Engineer: Which surface of the target, a DUF3888 domain-containing protein from Bacillus, does this antibody Fv cover?

Target: MSTHGKEQLFTSERIEKIKRNIQEDYYDVTLRVLGYEGPINPPYTQIRITFRIPAGDFKNKNKVISYEAKNITSEEFKKLSEFTN

Starting design: VH: QVQLVQSGAEVKETGESLNISCKVSGNEYTLYWISWVRQMPGNGLEWMGRIIRVVNVKNYRPSFQGHVTISADKSTSTAYLQWRSLKASDTAMYYCARGGLGFVYGKFILGDLDIWGQGTMVTVSS VL: EIVMTQSPLTLPVTPGAPASISCRSSQSLLDDDGDNNLDWYLQKPGQSPQLLIYLASNRFSGVPDRFSGSGSGTDFTLKISRVEAEDVGVYYCMQSLNPLDFGQGTRLEIK

Co-folded model of the target and the binder:
């Protein structure tokens, strides 16, 4: 948690999905990252974040439309980190 | 932390091409966008456009559309601002600035222009 | 494009005195999530701009609490409760609803 704009520590980012909405002219991008603390210390989390990015028309702002997170074990963290390399 | 490091000052002549760069370094998110901001001598800030590299979406202020090209190279984490033919009126300081993912008070948010490069001075003489 | 109008354009302030900068937008910056898409920046002499306030009233990391933002819709205010020498520079408001427009800037000077 941050009260002064501190960022969550993440690693092993992966773009899981890009979905184009042609009618409304935007993209939904789902990003998966692995969260950790300090020098790569637990608790570890798997986090999926979906962003909406308007395409061609600058009337709409980019925004987060959903995210979810779950705790994962050290074994899961290591395995997921290896697959992103 | 995350830093935006811009290429060095340029002295050019009218009609020449130019490519200036903005490299993102440090612990960065995968999803972010880079804006370019112009500051003409003695004047305020003017947003030129942005690139959201993950989907290769580019948004330009209409007055810059067709005069400049914004691009990015994901493999080097570098964004570019390019001119095919410089004009004397292109003399200005050019900043890159990042928008993107933040985590504040237990949630993810998207912010704009939270981290800025040091600026690239471009001088165009006729 | 959204026209952003700041006042005053030049603001001389006695050290230790409060300061107030106004920003008005040509259309409402309030979005469907209830957020006012208005940020404040400071450009100190010879430096890049730096974010002070985002979404009208939230201080960015590391910004002293003497800076506060308020307002909604089309009218916004940045206040400095006690101006210090390091606060000298040009202050810009910026709308982030559609995509981005800056105000013309307010030069804060110590007198």
């Amino acid at each position: 948690m941050s009260t002064h704009g501190k960022e969550q520590l993440f690693t092993s980012e992966r773009i899981e999905k890009i979905k184009r909405n042609i009618q409304e002219d935007y993209y939904d991008v789902t990003l998966r990252v692995l969260g950790y603390e300090g020098p790569i210390n637990p608790p570890y989390t798997q986090i999926r974040i979906t962003f909406r990015i308007p395409a061609g028309d600058f009337k709409n702002k980019n925004k987060v439309i959903s995210y979810e997170a779950k705790n994962i074990t050290s074994e899961e963290f290591k395995k997921l980190s290896e697959f992103t390399n | 932390q995350v830093q935006l490091v811009q290429s060095g000052a340029e002295v050019k002549e009218t009609g020449e091409s130019l490519n200036i760069s903005c490299k993102v370094s440090g612990n960065e998110y995968t999803l972010y966008w880079i804006s370019w901001v112009r500051q003409m001598p003695g004047n305020g800030l003017e947003w030129m456009g942005r690139i959201i590299r993950v989907v290769n979406v580019k948004n330009y202020r209409p007055s810059f559309q067709g005069h400049v090209t914004i691009s990015a190279d994901k493999s080097t984490s570098t964004a570019y601002l390019q001119w095919r033919s410089l004009k004397a009126s292109d003399t200005a300081m050019y900043y890159c600035a990042r928008g993107g993912l933040g985590f504040v008070y237990g949630k993810f948010i998207l912010g704009d222009l939270d981290i800025w490069g040091q600026g690239t001075m471009v001088t165009v003489s006729s | 494009e959204i026209v952003m109008t700041q006042s005053p354009l030049t603001l001389p302030v006695t050290p230790g005195a409060p300061a107030s900068i106004s920003c008005r937008s040509s259309q409402s910056l309030l979005d469907d999530d209830g957020d006012n898409n208005l940020d404040w920046y400071l450009q100190k002499p010879g430096q890049s701009p730096q974010l002070l306030i985002y979404l009208a009233s939230n201080r960015f990391s590391g910004v002293p609490d003497r800076f506060s933002g308020s307002g909604s819709g089309t009218d916004f205010t940045l206040k400095i409760s006690r101006v210090e020498a390091e606060d000298v520079g040009v202050y810009y408001c910026m709308q982030s609803l559609n995509p981005l427009d800056f105000g013309q800037g307010t030069r804060l000077e110590i007198k």

Analyst: A largely hydrophobic stretch of strands, bordered by charged residues and a lysine-rich loop. Nothing here is assayed: all structures and binding effects are model predictions. H: and L: mark heavy- and light-chain residues, numbered sequentially along each chain; unprefixed residues are the target's. The baseline is the best design so far.

Engineer: What comes of H:p.Thr30Tyr in CDR-H1 with H:p.Leu101Phe in CDR-H3?

Analyst: The pair is predicted to be neutral. Threonine hydrogen-bonds to Glu13 and rests against it; tyrosine keeps only a backbone hydrogen bond. H:Phe101 retains leucine's contact with Phe51 but loses Ile49, and the pose shifts. The extra aromatic bulk brings no evident benefit, so the starting design remains the baseline.

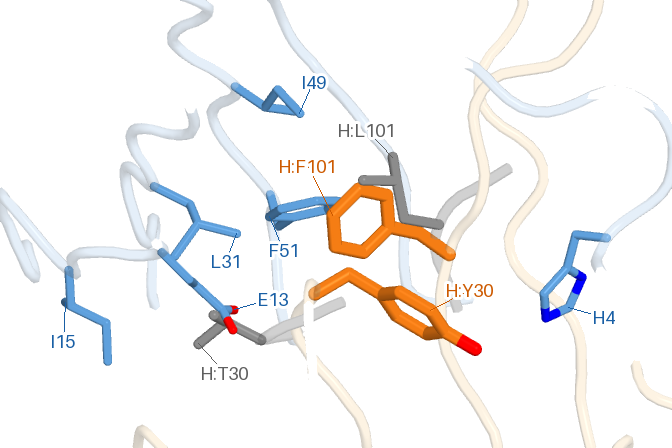
H:p.Leu101Phe and H:p.Thr30Tyr near Glu13, Ile49 and Phe51, with old side chains gray, new ones orange and target residues blue. Each close-up shows one of several predicted models, with close polar atoms joined by dashes; the description keeps to bonds found in a majority of the models.

Engineer: And H:p.Arg98Pro in CDR-H3 with L:p.Pro99Phe in CDR-L3?

Analyst: Predicted binding is about unchanged, and neither is kept. Position H:98 has no stable target contact either way. L:Pro99 lies against Phe58 and its replacement does not, suggesting that this contact is dispensable.

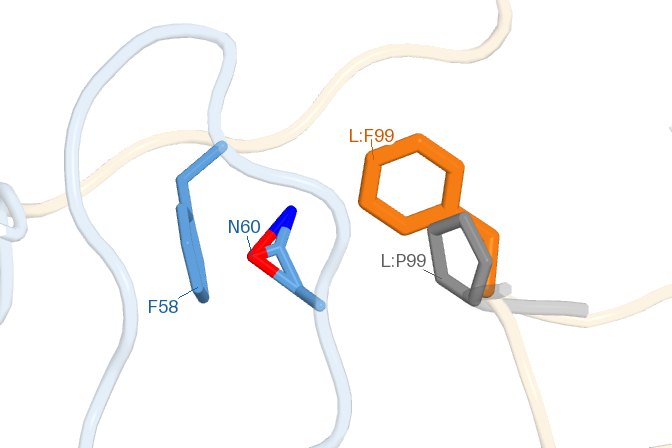
L:p.Pro99Phe with Phe58 and Asn60.

Engineer: What about H:p.Val55Ile in CDR-H2 plus H:p.Leu110Ile in CDR-H3?

Analyst: They are predicted to weaken binding and are dropped. In the baseline, H:Val55 sits against Tyr27 and Ile53, while H:Leu110 meets Phe51, Asn62, Lys63 and Val64. The variant cannot be placed reliably. Both mutations preserve hydrophobicity, so shape may matter at either site.

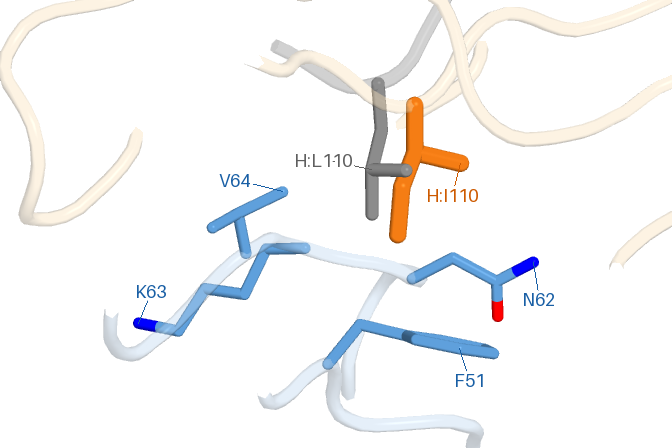
H:p.Leu110Ile with Phe51, Asn62, Lys63 and Val64.

Engineer: How do H:p.Val55Tyr and H:p.Asn59Ser, both in CDR-H2, fare?

Analyst: This variant is predicted to bind more weakly, so the baseline holds. H:Asn59 only grazes Gly56 and Phe58, whereas tyrosine puts a large ring where valine fits against Tyr27 and Ile53. Crowding is plausible, but the new pose is too uncertain to tell.

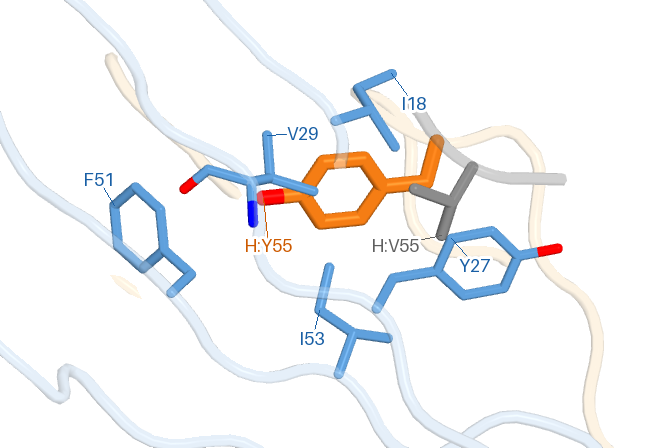
H:p.Val55Tyr overlaid on the earlier pose, near Tyr27 and Ile53.

Engineer: Suppose we combine H:p.Gly106Tyr and H:p.Leu110Tyr in CDR-H3 with L:p.Asn98Glu in CDR-L3?

Analyst: That is predicted to be deleterious and is discarded. H:Gly106 has no lasting contact, H:Leu110 lies by Phe51, and L:Asn98 touches Lys59. No trustworthy pose emerges. Losing glycine's flexibility or enlarging the leucine could hurt, but the three effects are inseparable.

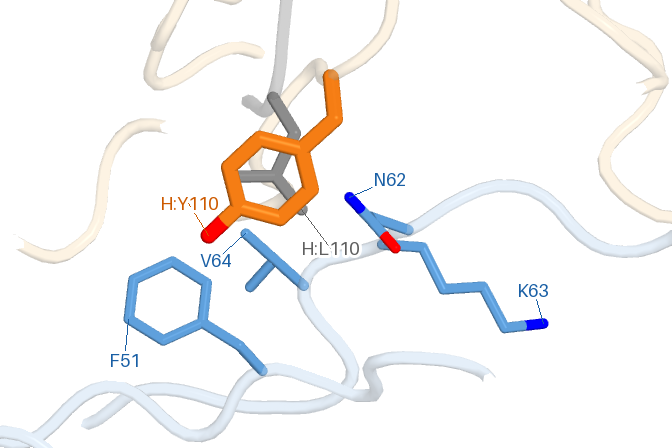
H:p.Leu110Tyr overlaid on the earlier pose, near Phe51 and Val64.

Engineer: What happens with H:p.Val55Leu and, in CDR-H3, H:p.Phe108Tyr?

Analyst: Binding is predicted to weaken, and both are set aside. H:Phe108 nestles among Phe10, Ile47, Ile49 and Tyr67, where an added hydroxyl might be costly to bury. Leucine also changes the branching beside Tyr27. With the variant's placement unresolved, either explanation is tentative.

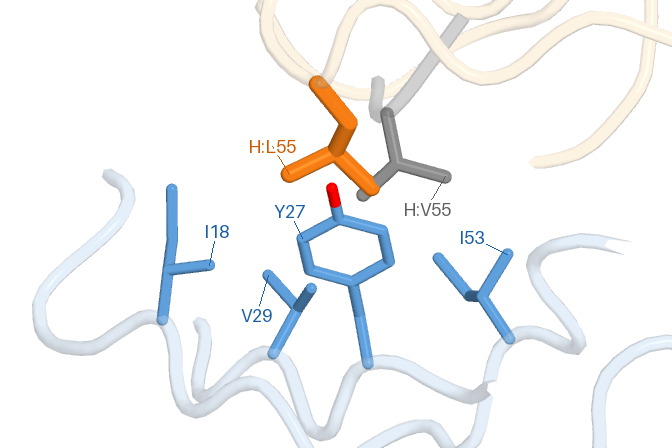
H:p.Val55Leu with Ile18, Tyr27, Val29 and Ile53.

Engineer: And H:p.Val55Gln with H:p.Phe108Leu?

Analyst: Weaker binding is predicted, again without a dependable pose, so the baseline stands. Glutamine brings a polar amide to valine's hydrophobic site, and leucine removes the ring beside Phe10. Every replacement of H:Val55 so far accompanies a setback, though always alongside another mutation.

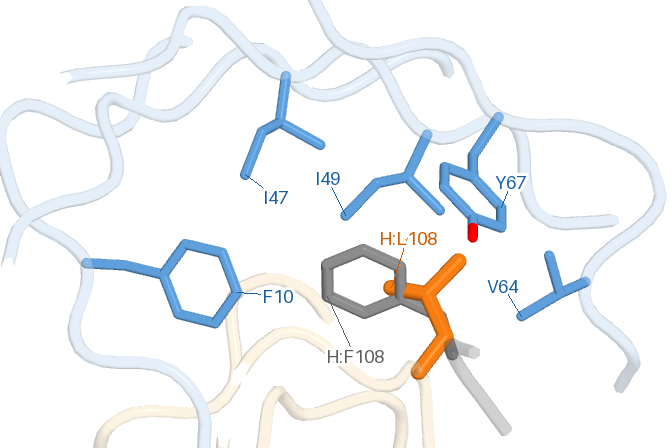
H:p.Phe108Leu overlaid on the earlier pose, near Phe10, Ile47, Ile49 and Tyr67.

Engineer: What does H:p.Leu31Phe in CDR-H1 do alongside H:p.Phe108Glu?

Analyst: The combination is predicted to be neutral and is not kept. H:Glu108 gives up phenylalanine's contacts. H:Phe31, however, extends from Phe51 to Val29, Leu31 and Ile53, adding a backbone hydrogen bond to Glu13. As the pose shifts, H:Trp33 hydrogen-bonds to Asn62 and H:Val55 loses its packing. Gains and losses may cancel.

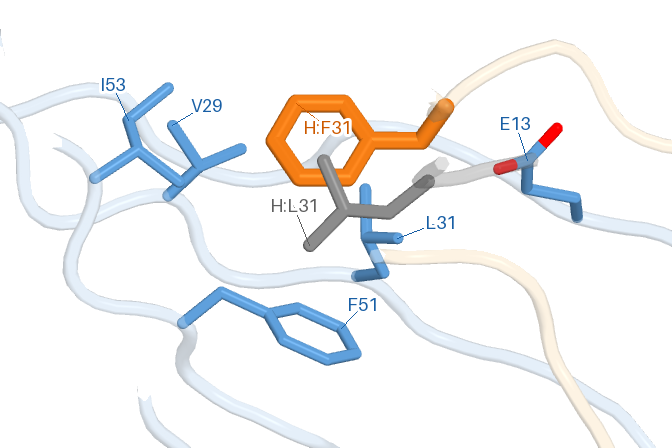
H:p.Leu31Phe with Glu13, Val29, Leu31, Phe51 and Ile53.

Engineer: How about H:p.Thr30Arg with H:p.Gly111Arg in CDR-H3?

Analyst: They are predicted to strengthen binding and enter the baseline. H:Arg30 replaces threonine's hydrogen bond to Glu13 with a salt bridge and a backbone hydrogen bond. H:Tyr29 gains Leu31 and Val33, while H:Leu101 loses Ile49. The charge pairing looks suitable, but H:Arg111, which like the glycine has no persistent contact, could contribute indirectly.

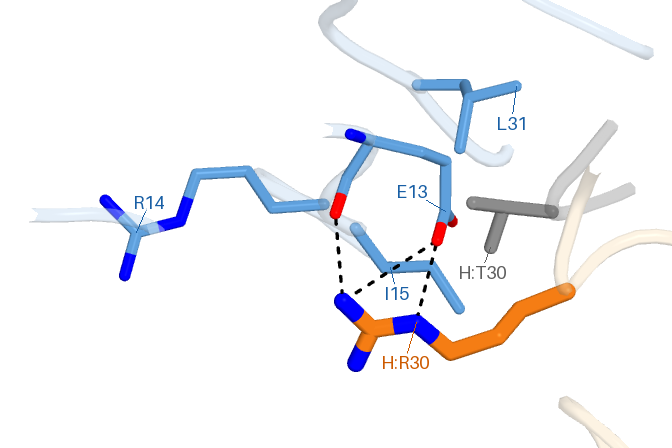
H:p.Thr30Arg with Glu13, Arg14 and Ile15.

Engineer: What if H:p.Arg30Thr comes with L:p.Asn37Asp in CDR-L1 and L:p.Asn98Asp?

Analyst: Little change in binding is predicted, and the baseline stays. H:Thr30 trades the Glu13 salt bridge for a hydrogen bond, L:Asp37 turns a hydrogen bond with Lys61 into a salt bridge, and L:Asp98 loses Lys59. Either the exchanges balance or the arginine's charge matters little.

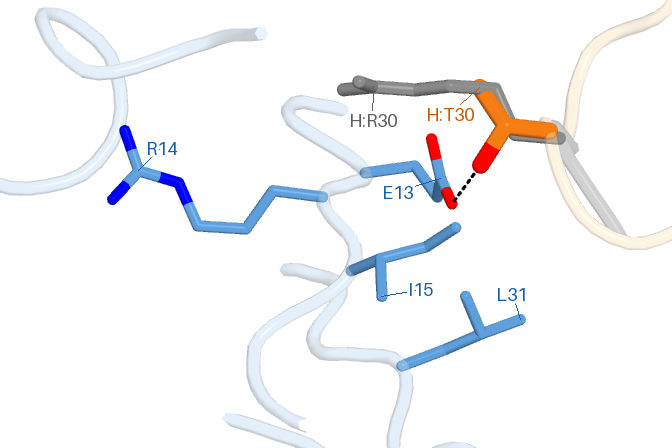
H:p.Arg30Thr with Glu13, Arg14 and Ile15.

Engineer: Next, H:p.Tyr29Leu in CDR-H1, H:p.Phe103Met in CDR-H3 and L:p.Asp33Thr in CDR-L1?

Analyst: These are predicted to be neutral and are left out. H:Leu29 touches Glu13 instead of tyrosine's Leu31 and Val33. Methionine preserves the contacts with Gln8 and Phe10, so a ring seems optional there. L:Thr33 loses a faint contact with Lys63, which now pairs with L:Asp32.

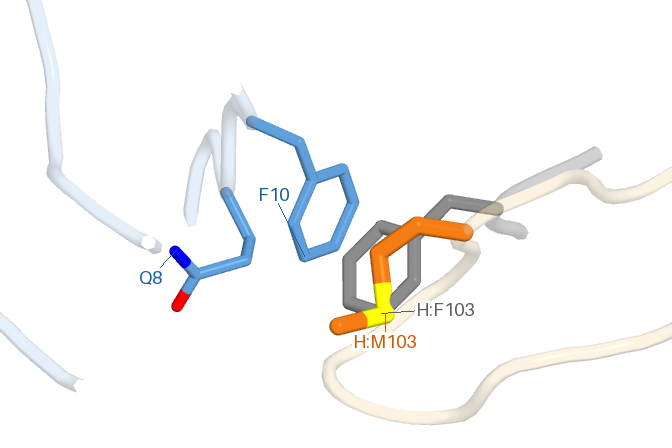
H:p.Phe103Met with Gln8 and Phe10.

Engineer: And H:p.Phe108Leu with L:p.Asp31Glu in CDR-L1?

Analyst: The variant is predicted to bind about as tightly, leaving the baseline in place. H:Leu108 keeps Phe10 and Ile49, loses Ile47 and Tyr67, and gains Val33. The longer L:Glu31 forms salt bridges to Lys63 as well as Lys61, while H:Tyr29 loses Leu31 and Val33. Leucine's tolerance here casts suspicion on H:Gln55 in the earlier pairing, although the backgrounds differ.

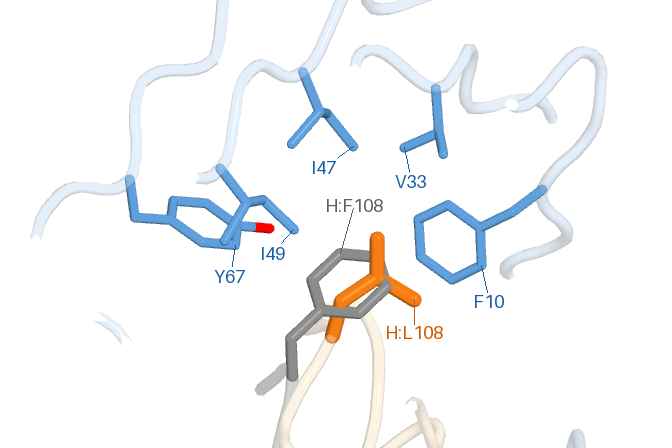
H:p.Phe108Leu with Phe10, Val33, Ile47, Ile49 and Tyr67.

Engineer: What follows from H:p.Ile52Leu in CDR-H2 with L:p.Asn98Asp?

Analyst: This design is predicted to bind more tightly and becomes the baseline. Leucine keeps isoleucine's contact with Ile53, while L:Asp98 leaves Lys59 and just brushes Phe58. The pose shifts: H:Trp33 moves from Asn62 to Ile53, H:Leu101 reaches Phe10, and H:Leu31 gains a backbone hydrogen bond to Glu13, though H:Tyr29 loses Leu31 and Val33. Better overall seating may explain the gain, which neither mutation can claim alone.

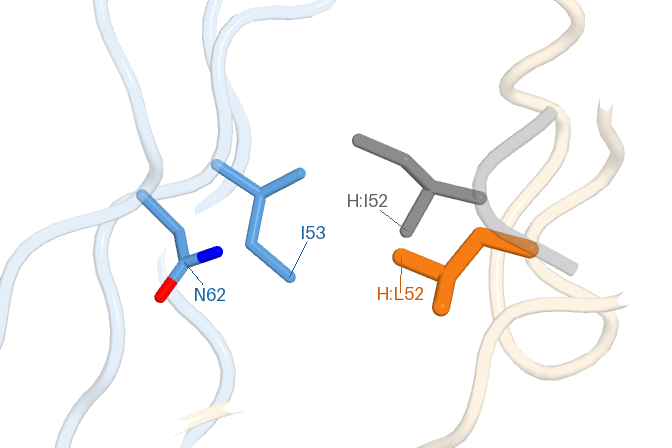
H:p.Ile52Leu with Ile53 and Asn62.

Engineer: How does H:p.Leu31Thr fare with H:p.Val54Tyr in CDR-H2?

Analyst: They are predicted to weaken binding sharply and are rejected. In the baseline, H:Leu31 covers Val29, Leu31 and Phe51, and H:Val54 meets Ile15. The variant has no reliable pose. Threonine may be too short and polar for that patch, or tyrosine too bulky beside Ile15.

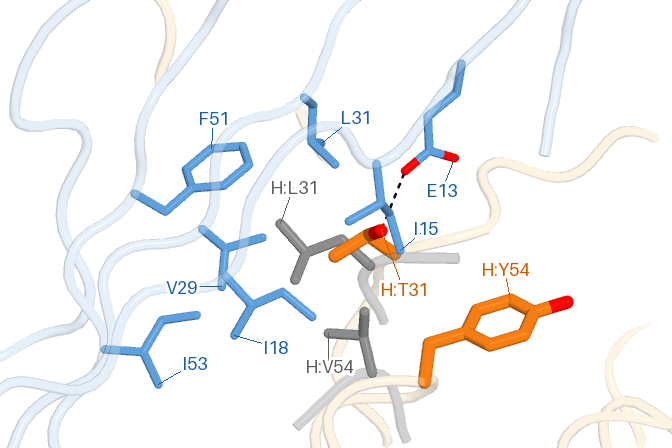
H:p.Leu31Thr and H:p.Val54Tyr near Ile15, Val29, Leu31 and Phe51.

Engineer: And H:p.Asn56Ser with H:p.Asn59Arg, both in CDR-H2?

Analyst: The pair is predicted to be deleterious, so neither is adopted. Position H:56 stays without a firm contact. H:Arg59 exchanges asparagine's packing against Phe58 for a hydrogen bond to its backbone. The contacts do not clearly explain the decline.

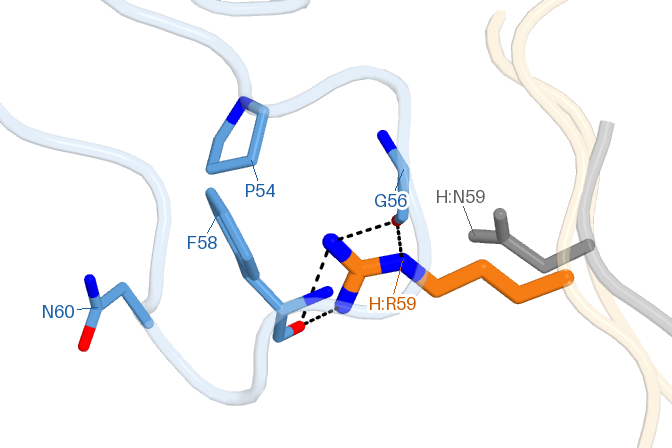
H:p.Asn59Arg with Pro54, Gly56, Phe58 and Asn60.

Engineer: What about H:p.Leu31Ser with L:p.Leu97Met in CDR-L3?

Analyst: Much weaker binding is predicted, and the baseline is retained. Serine keeps the target's Leu31 but loses Val29, Phe51 and the backbone bond to Glu13. L:Met97 loses only glancing contacts with Phe58, Lys59 and Lys61. The shifted pose adds contacts at Asn62, Val64 and Tyr67, evidently insufficient. Together with the threonine round, this suggests H:31 needs hydrophobic bulk.

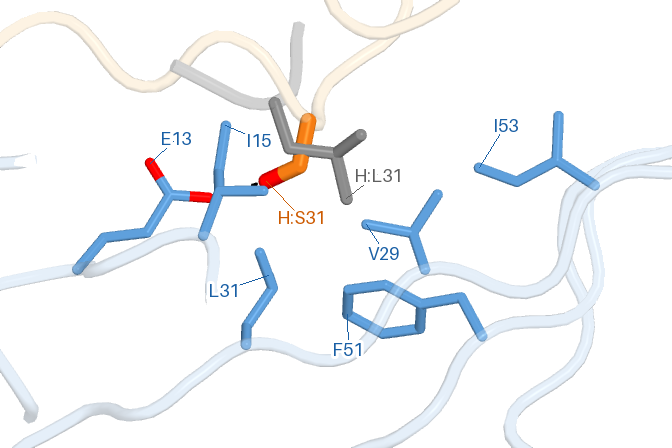
H:p.Leu31Ser with Glu13, Val29, Leu31 and Phe51.

Engineer: Take H:p.Tyr29Ala and H:p.Arg30Thr, plus H:p.Asp114Gln in CDR-H3. What results?

Analyst: They are predicted to be beneficial, and all join the baseline. Alanine sheds tyrosine's hydrogen bond to the Phe10 backbone and its packing on Thr11, merely skimming Glu13. H:Arg30 by now offers only a backbone bond to Glu13; threonine hydrogen-bonds to that residue and also rests on Ile15. Position H:114 has no regular contact before or after. H:Leu110 gains Phe51 and L:Asp32 pairs with Lys63, while H:Asn59 loses Phe58. Smaller side chains may let CDR-H1 settle better, but no mutation is isolated.

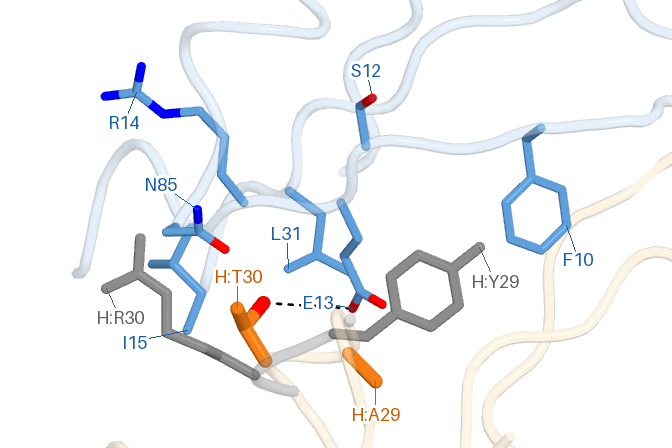
H:p.Arg30Thr and H:p.Tyr29Ala near Phe10, Glu13 and Ile15.

Engineer: And H:p.Leu52Gly, H:p.Phe103Arg and H:p.Leu110Arg together?

Analyst: That variant is predicted to bind far more weakly and is dropped. Glycine forfeits Ile53, and H:Arg110 leaves Phe51 and Asn62 for Asn60 and Lys61. H:Arg103 swaps packing at Glu7 and Gln8 for contacts with Phe10 and hydrogen bonds to Tyr67 and the Gln8 backbone. The pose shifts, drawing CDR-H1 from Ile15, Val29 and Leu31 toward Phe10 and Thr11. New hydrogen bonds apparently cannot replace the lost hydrophobic cover.

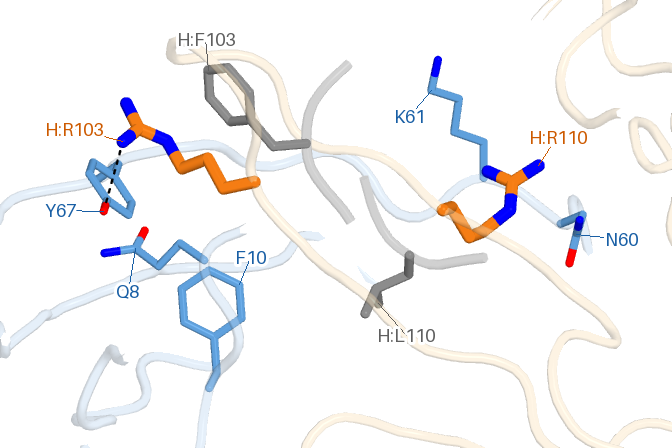
H:p.Phe103Arg and H:p.Leu110Arg near Gln8, Tyr67 and Lys61, with the old binder overlaid on the new pose.

Engineer: Which design comes out best overall?

Analyst: The one carrying H:p.Tyr29Ala, H:p.Ile52Leu, H:p.Gly111Arg, H:p.Asp114Gln and L:p.Asn98Asp, with H:Thr30 restored. It is predicted to bind far more tightly than the start, with a confidently modelled interface.

Final design: VH: QVQLVQSGAEVKETGESLNISCKVSGNEATLYWISWVRQMPGNGLEWMGRILRVVNVKNYRPSFQGHVTISADKSTSTAYLQWRSLKASDTAMYYCARGGLGFVYGKFILRDLQIWGQGTMVTVSS VL: EIVMTQSPLTLPVTPGAPASISCRSSQSLLDDDGDNNLDWYLQKPGQSPQLLIYLASNRFSGVPDRFSGSGSGTDFTLKISRVEAEDVGVYYCMQSLDPLDFGQGTRLEIK

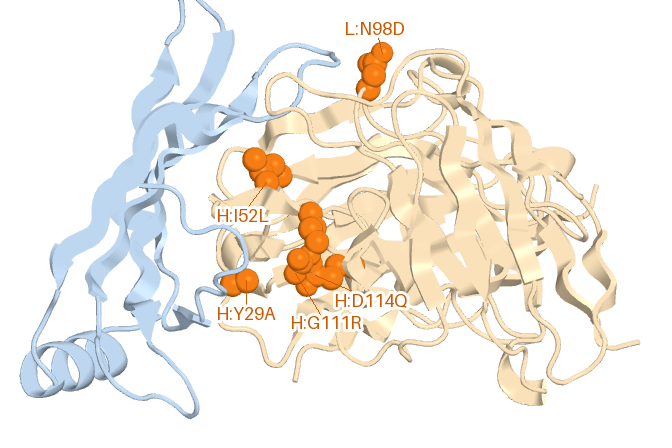
The final complex, with the target pale blue, the binder pale orange and side chains differing from the start as orange spheres.

Engineer: So what does this target want from a binder?

Analyst: The predictions favor well-fitted hydrophobic cover of its strands. That means a sizeable nonpolar H:31 over Val29, Leu31 and Phe51, leucine at H:52 beside H:Trp33 on Ile53, and compact valines at H:54, H:55 and H:57 along Ile15, Ile18, Tyr27 and Ala55. In CDR-H3, H:Leu101 and H:Leu110 meet Phe51, while H:Phe108 covers Phe10, Ile47 and Ile49, although replacements there can be tolerated.

At the rim, the favored design has a small H:29, H:Thr30 hydrogen-bonding to Glu13, and acidic light-chain residues facing Lys59 and Lys63. Extra salt bridges do not guarantee a predicted gain. Because the mutations come in groups, the cautions are inferences: avoid small polar residues at H:31, replacing H:Val55 or H:Leu110, and trading hydrophobic packing for hydrogen bonds.